Side-chain swaps in a nanobody against a Polaribacter PH domain-containing protein

Target, the Polaribacter PH domain-containing protein (possibly just one domain of it): MQVNIEQTENQIIQKRSLKEVNRWMLDLNEISQECNDIELENLERSNLSKEFSTIVENNRRIQNTLLEYRNVLNNPTECIDLECDLFFYKEHKKYRNLYIEHVDNFKSLKNKMS

Starting nanobody, numbered sequentially rather than by an antibody scheme: QVQLQESGGGLVQPGGSLRLSCAASGRTLFIYVMGWFRQAPGKGREFVASIEWDDGSTDYTDSVKGRFTISRDNAKNTMYLQMNNLKPEDTATYYCARGVLTSGARYPRFMTHWGQGTQVTVSS

Structure prediction before any mutation:
Amino acid sequence: MQVNIEQTENQIIQKRSLKEVNRWMLDLNEISQECNDIELENLERSNLSKEFSTIVENNRRIQNTLLEYRNVLNNPTECIDLECDLFFYKEHKKYRNLYIEHVDNFKSLKNKMS
Amino acid sequence: QVQLQESGGGLVQPGGSLRLSCAASGRTLFIYVMGWFRQAPGKGREFVASIEWDDGSTDYTDSVKGRFTISRDNAKNTMYLQMNNLKPEDTATYYCARGVLTSGARYPRFMTHWGQGTQVTVSS
Repeated sequence: MQVNIEQTENQIIQKRSLKEVNRWMLDLNEISQECNDIELENLERSNLSKEFSTIVENNRRIQNTLLEYRNVLNNPTECIDLECDLFFYKEHKKYRNLYIEHVDNFKSLKNKMS
Repeated sequence: QVQLQESGGGLVQPGGSLRLSCAASGRTLFIYVMGWFRQAPGKGREFVASIEWDDGSTDYTDSVKGRFTISRDNAKNTMYLQMNNLKPEDTATYYCARGVLTSGARYPRFMTHWGQGTQVTVSS
């Protein structure tokens, strides 16, 4: 019991990473739904059709990438050396920056349409 | 579903050359790495080379540096491994692989998809 309650610092970071990815997946699903509701005529009037198409495609590709990344995080991988742990930390930071940039691009598109 | 298909293997004399190809199909990802691994009989899969798909950064195991070159063609969604100055020690089944942990490309356990393998045999 007590051995399983105490987690290594890296296991705690991986659990936080998984929780964060799950939240991002929910947010990306919401963005997908919002994109389905956007009227094409408004996009053409605002000259935003290409930017919209890029955001929709990137949302899908990021969802696909995060699904695979989440499966890696869900696999209780023996990451028992420092090099492996550093790779997880660097990769998660890369995904966070990717997610933030994508969400900001979507918010920017919505502001241009209002 | 994702499919990875290797080609280009064969029998070659020591000192010869081969070019392996790995065509990828299926779901389009935003960030990923592709790589080559090899497996000799009775051994685990050994890292050979990798390429990060977004920026083209490459990595090689020491025993192939200067002899092998990994490359990509983004338009064809295809990765290549040019193998020069082949040695009997390079004899193995070569597998292409794809993963989302680009910094972990040396580790087979972090690859999420694998090809079927192509045989490379270097002998007189």

All structures and binding outcomes here were predicted by computer, not measured.

Round 1 put F30N and S103N into the nanobody, and the variant was predicted to perform worse than the starting design. F30, in CDR1, had rested against the target's N58, R61, I62 and L98. N30 left that patch for the target's N64, T65 and E68, and its loop neighbors lost their hold on N64. In CDR3, N103 kept serine's hydrogen bonds to the target's E91. Pulling a hydrophobic side chain off I62 and L98 seemed the likelier cost, though the swaps were not separated.

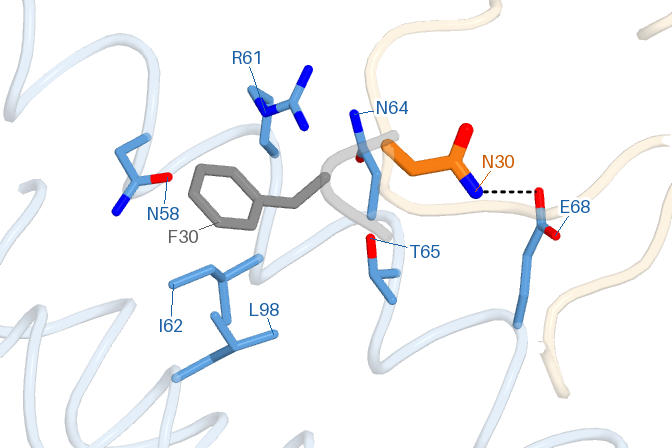
F30N near target N58, R61, I62, N64, T65, E68 and L98, with the old side chain gray, the new one orange and target residues blue. Each close-up shows one of several predicted models, with close polar atoms joined by dashes; some don't hold up in repeat predictions, and the text doesn't count them.

Round 2 evaluated R27S, T28S and S103I, and the predicted effect on binding was unfavorable. In CDR1, the short S27 only grazed the target's N64, where arginine had packed, while S28 added a hydrogen bond to the target's R61. I103 lay against the target's F87, K90 and E91 but made no hydrogen bond to E91. A carboxylate wants donors, so covering it with hydrocarbon may have hurt.

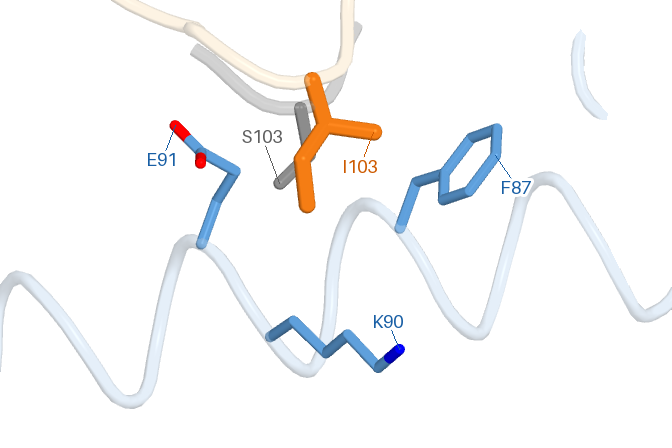
S103I beside target F87, K90 and E91.

In round 3, with L29I, S103G and T112G, modelled engagement of the target waned. I29, in CDR1, traded packing on the target's E68 for T65. The glycines removed CDR3 hydroxyls: G103 held the target's E91 only through its backbone, and G112 lost threonine's hydrogen bond to E68. Stripping partners from both glutamates plausibly contributed, as did any added loop flexibility.

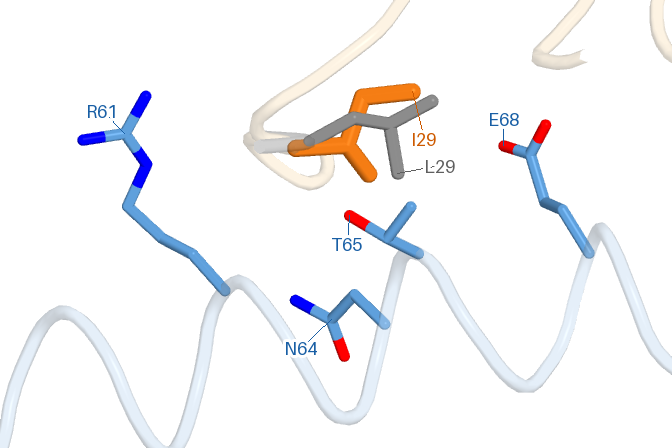
L29I beside target R61, N64, T65 and E68.

Round 4 paired F30Y with T102P, and the variant was predicted to perform far worse than the running best, still the starting design. No reliable bound structure emerged. T102, in CDR3, had hydrogen bonded to the target's E91 and K94, and proline has neither a hydroxyl nor a backbone NH. Tyrosine also brought a polar tip to a partly hydrophobic patch, so either swap could have been responsible.

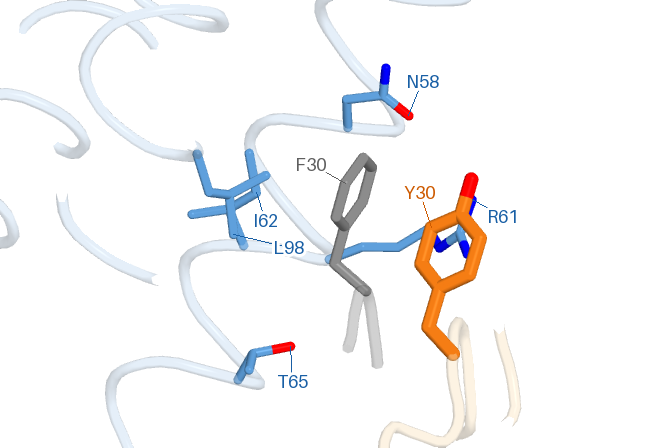
F30Y laid onto the earlier design's pose, with target N58, R61, I62, T65 and L98.

For F30V and F110K in round 5, the computed call was unfavorable, and the model could not place the nanobody with confidence. Valine may have been too short to cover the target's I62 and L98. Lysine put a charge where F110, in CDR3, had met the ring of the target's F88.

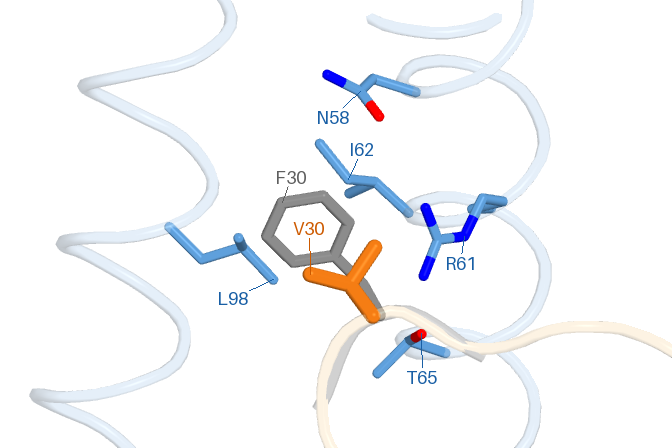
F30V with target N58, R61, I62, T65 and L98.

With V100K and L101K in round 6, predicted engagement fell sharply, leaving no trustworthy pose. These CDR3 residues had together covered the target's E68, Y69, V72, F88 and E91. Lysines might look attractive near glutamates, but much of this surface is aromatic or aliphatic, and burying charges against it was probably too costly.

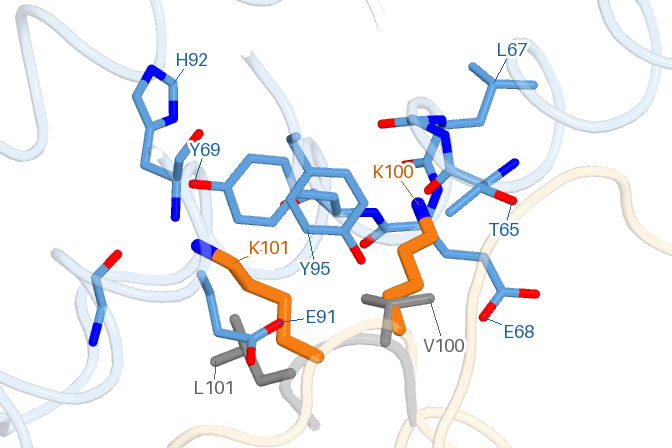
V100K and L101K laid onto the earlier design's pose, with target residues including E68, Y69, F88, E91 and Y95.

Round 7 combined F30I and S103H, and the variant was predicted to outperform the running best. I30 kept all of phenylalanine's partners, and the nanobody's I31 gained packing on the target's Y95. H103 preserved the hydrogen bonds to the target's E91 and reached K90 as well as F87. Each position apparently kept its useful chemistry in a better-fitting shape, though neither swap could be credited alone. Both were carried forward.

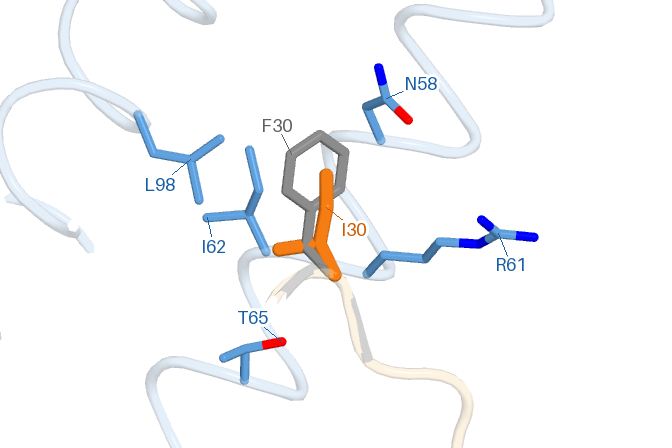
F30I with target N58, R61, I62, T65 and L98.

Round 8 tested T28W alone, and the computed verdict was unfavorable. Like threonine, W28 packed on the target's R61 and made a backbone hydrogen bond to N64. The large ring found no new partner, and the contacts did not explain the decline.

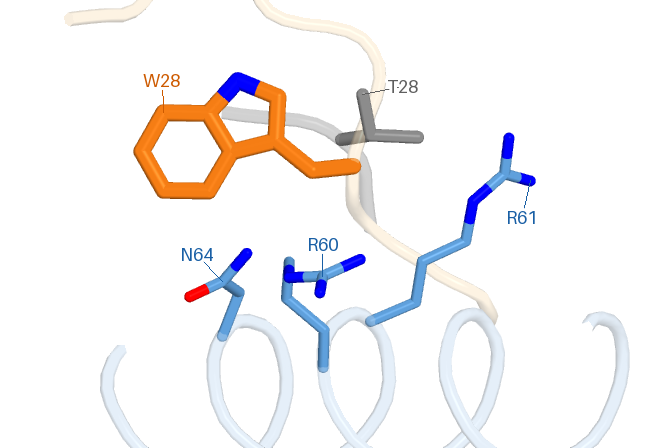
T28W beside target R60, R61 and N64.

With L101M in round 9, predicted engagement intensified. Methionine retained leucine's contacts with the target's Y69, V72, F88 and E91 and added F87. Its longer, unbranched chain and polarizable sulfur suit aromatic surroundings, so it probably filled this site more completely. M101 joined the running best.

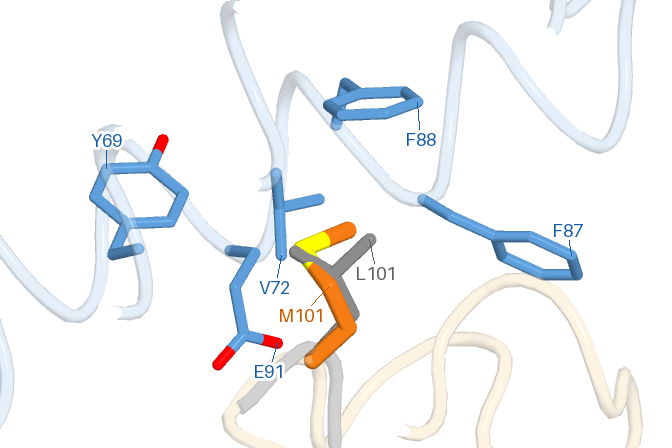
L101M among target Y69, V72, F87, F88 and E91.

Round 10 tried V100L and H103L, and the variant was predicted to perform far worse than the running best, with no dependable placement on the target. V100 had packed on the target's E68 and Y69 while its backbone bonded to Y95, a setting that leucine may have crowded. L103 also removed a side-chain donor for the target's E91, as I103 had.

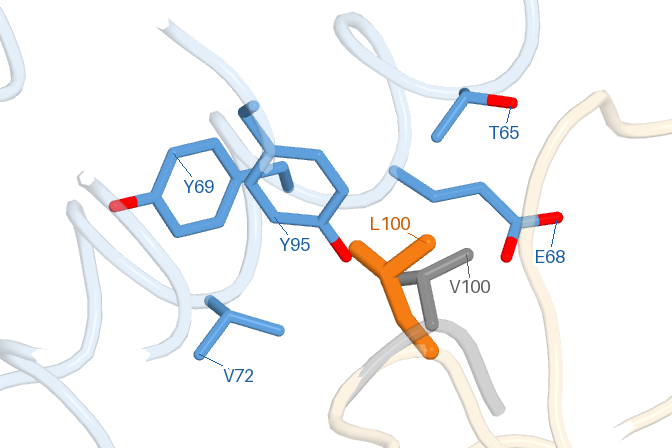
V100L with target T65, E68, Y69, V72 and Y95.

T102S, H103K and F110L were evaluated in round 11, and the prediction was unfavorable. S102 still bonded to the target's E91 but no longer to K94. Despite its positive charge, K103 lost the side-chain hydrogen bond to E91, along with packing on the target's K90. L110 kept the target's F88 but let go of C84, which F110 touched in the running best. These small losses may have added up.

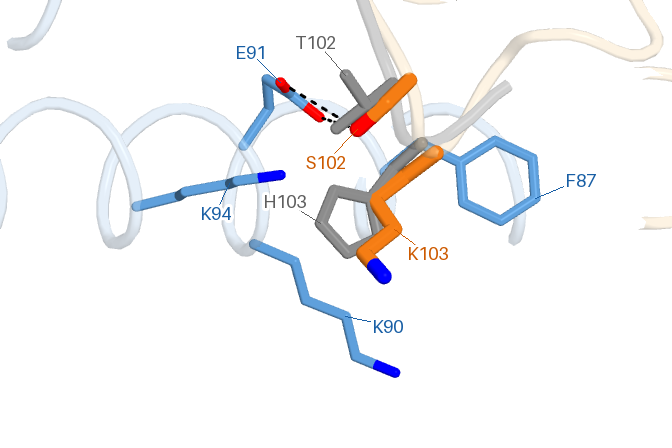
H103K and T102S beside target F87, K90, E91 and K94.

With G104L in round 12, modelled engagement persisted about unchanged. Glycine at this CDR3 position had hardly reached the target's F87, whereas leucine packed on C84, F87 and F88. The nanobody's F110 also picked up the target's T77, but its Y107 came off F87, which may have offset the gains. The swap was not kept.

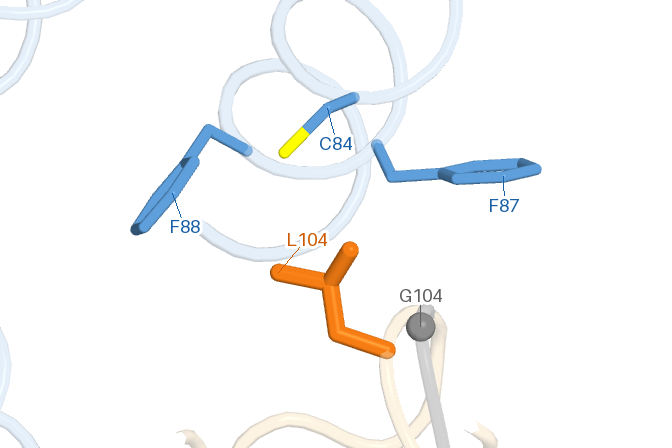
G104L beside target C84, F87 and F88.

Round 13 brought T28Q, E52V and G104A, and the variant was predicted to perform better than the running best. Q28 made the same contacts as threonine. V52, in CDR2, gave up a salt bridge to the target's K94, so that pairing was evidently dispensable. A104 set a methyl group on the target's F87, and the nanobody's H103 gained packing on E91. Alanine may have added contact and steadied the loop with little bulk, but its share was not isolated. All three swaps were carried forward.

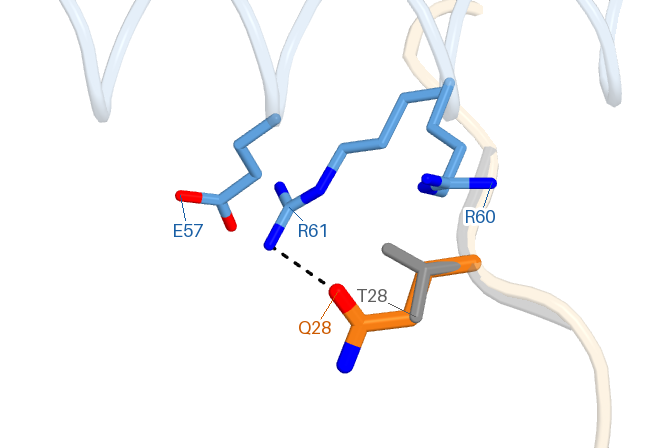
T28Q near target E57, R60 and R61.

For L29Q, R98M and F110V in round 14, the computed call was strongly unfavorable, and the binding mode became uncertain. Methionine could not reproduce the salt bridge from R98, in CDR3, to the target's E68. Glutamine made a side chain that had packed on the target's N64, T65 and E68 polar, and valine offered less surface to F88. Any of these could have mattered.

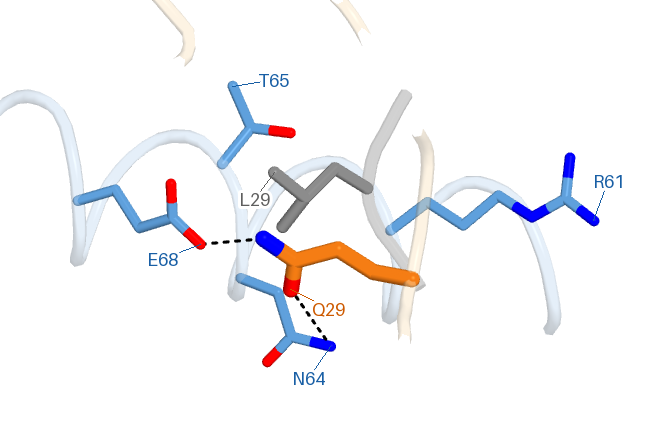
L29Q with target R61, N64, T65 and E68.

With I30Y and M101L in round 15, predicted engagement waned. Y30 kept isoleucine's partners, but elsewhere the nanobody's L29 lost the target's T65, its I31 lost Y95, and its D54 lost the salt bridge it formed with K94 in the running best. L101 again fell short of the target's F87. Undoing round 9 probably explained some of the decline, and the larger ring may have nudged CDR1.

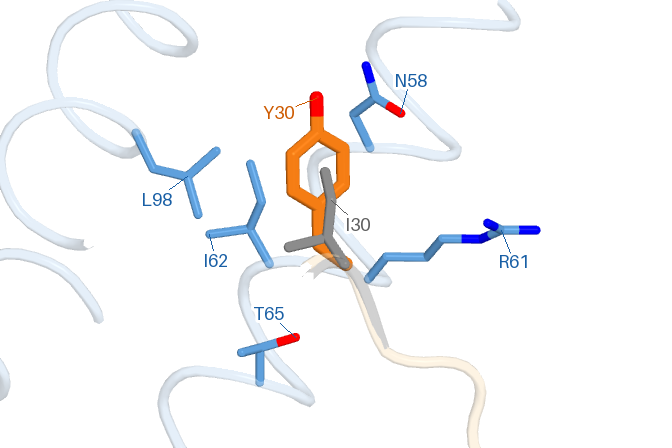
I30Y with target N58, R61, I62, T65 and L98.

Round 16 made the single swap T102W, and the variant was predicted to perform worse than the running best. Tryptophan packed on the target's E91, K94 and Y95 but lost threonine's side-chain hydrogen bonds to E91 and K94. The nanobody's I31 also came off Y95, and its M101 off F87. A small hydroxyl-bearing residue seemed to suit this charged spot better than a broad ring.

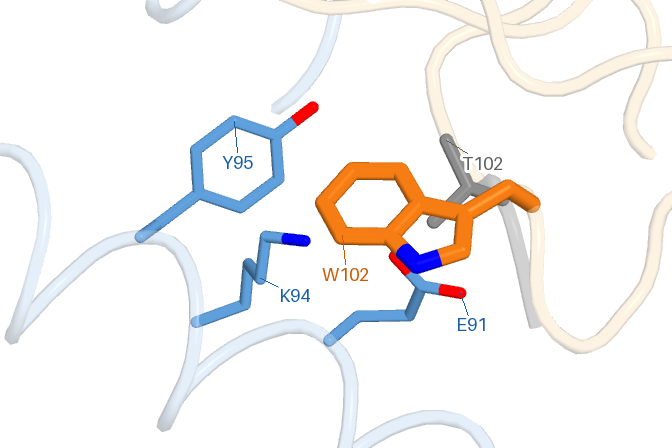
T102W beside target E91, K94 and Y95.

Round 17 evaluated R27D, R98D and F110Y, and the prediction was strongly unfavorable, with no convincing complex. D98 replaced the salt bridge to the target's E68 with a like charge, which made repulsion a natural suspect. However, D27 also shortened the side chain that had packed on the target's N64, and Y110 added a hydroxyl near F88.

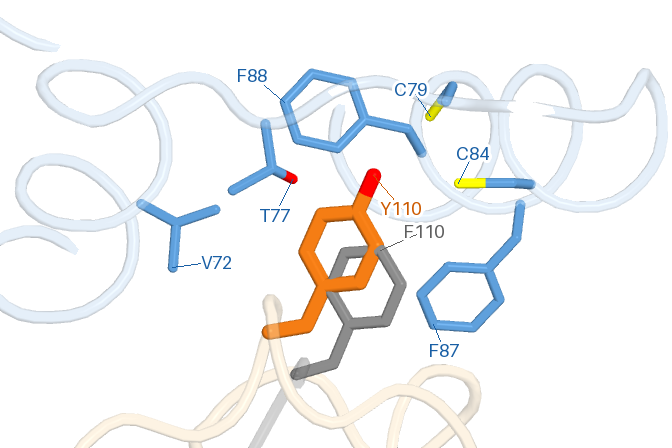
F110Y with target V72, T77, C79, C84, F87 and F88.

With V100T, H103S and T112H in round 18, modelled engagement dropped steeply. T100, similar to valine in shape but polar, lost the target's Y69. S103 kept the hydrogen bonds to the target's E91 but not histidine's packing on K90 and E91. H112 touched the target's V72 instead of bonding to E68. CDR3 seemed to have loosened in several places at once.

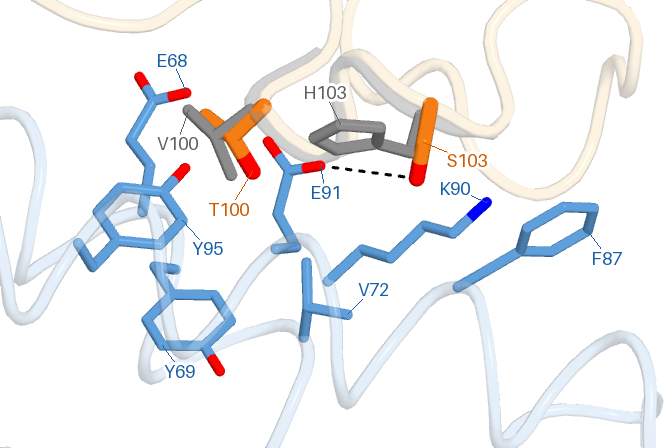
V100T and H103S with target E68, Y69, V72, F87, K90, E91 and Y95.

The best design overall came from round 13 and carried T28Q, F30I, E52V, L101M, S103H and G104A. It was predicted to bind far better than the starting nanobody, with a confidently modelled interface.

Its sequence: QVQLQESGGGLVQPGGSLRLSCAASGRQLIIYVMGWFRQAPGKGREFVASIVWDDGSTDYTDSVKGRFTISRDNAKNTMYLQMNNLKPEDTATYYCARGVMTHAARYPRFMTHWGQGTQVTVSS

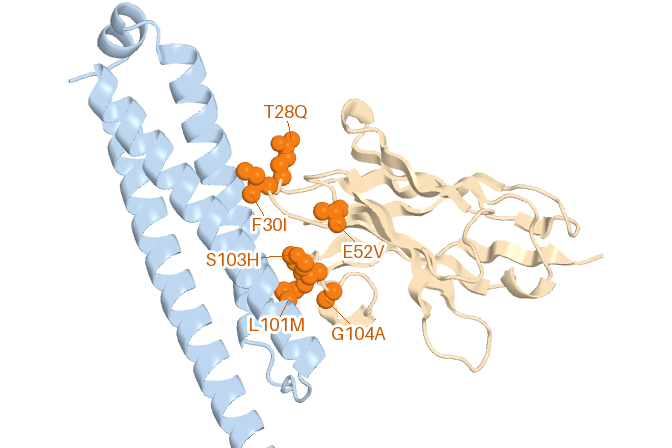
The whole final complex, with the target pale blue, the nanobody pale orange and side chains that differ from the start as orange spheres.

Taken together, the predictions favored hydrophobic contact in two places on the target's helices. The patch around the target's I62, Y95 and L98 suited the nanobody's I30 and I31, while the surface formed by the target's Y69, V72, F87 and F88 suited the nanobody's V100, M101, A104 and F110. Methionine at 101 was the only improvement shown by a swap on its own.

Around these patches, the predictions favored specific polar partners: the nanobody's R98 and T112 for the target's E68, its T102 for E91 and K94, and at 103 a residue like histidine that can both pack and hydrogen bond to E91. They argued against tryptophan at nanobody positions 28 or 102, and extra bulk at 104 brought no net gain. More tentatively, since these swaps came in groups, they disfavored charged or polar residues on the hydrophobic patches, aliphatic side chains at 103, proline at 102 and loss of the positive charge at 98.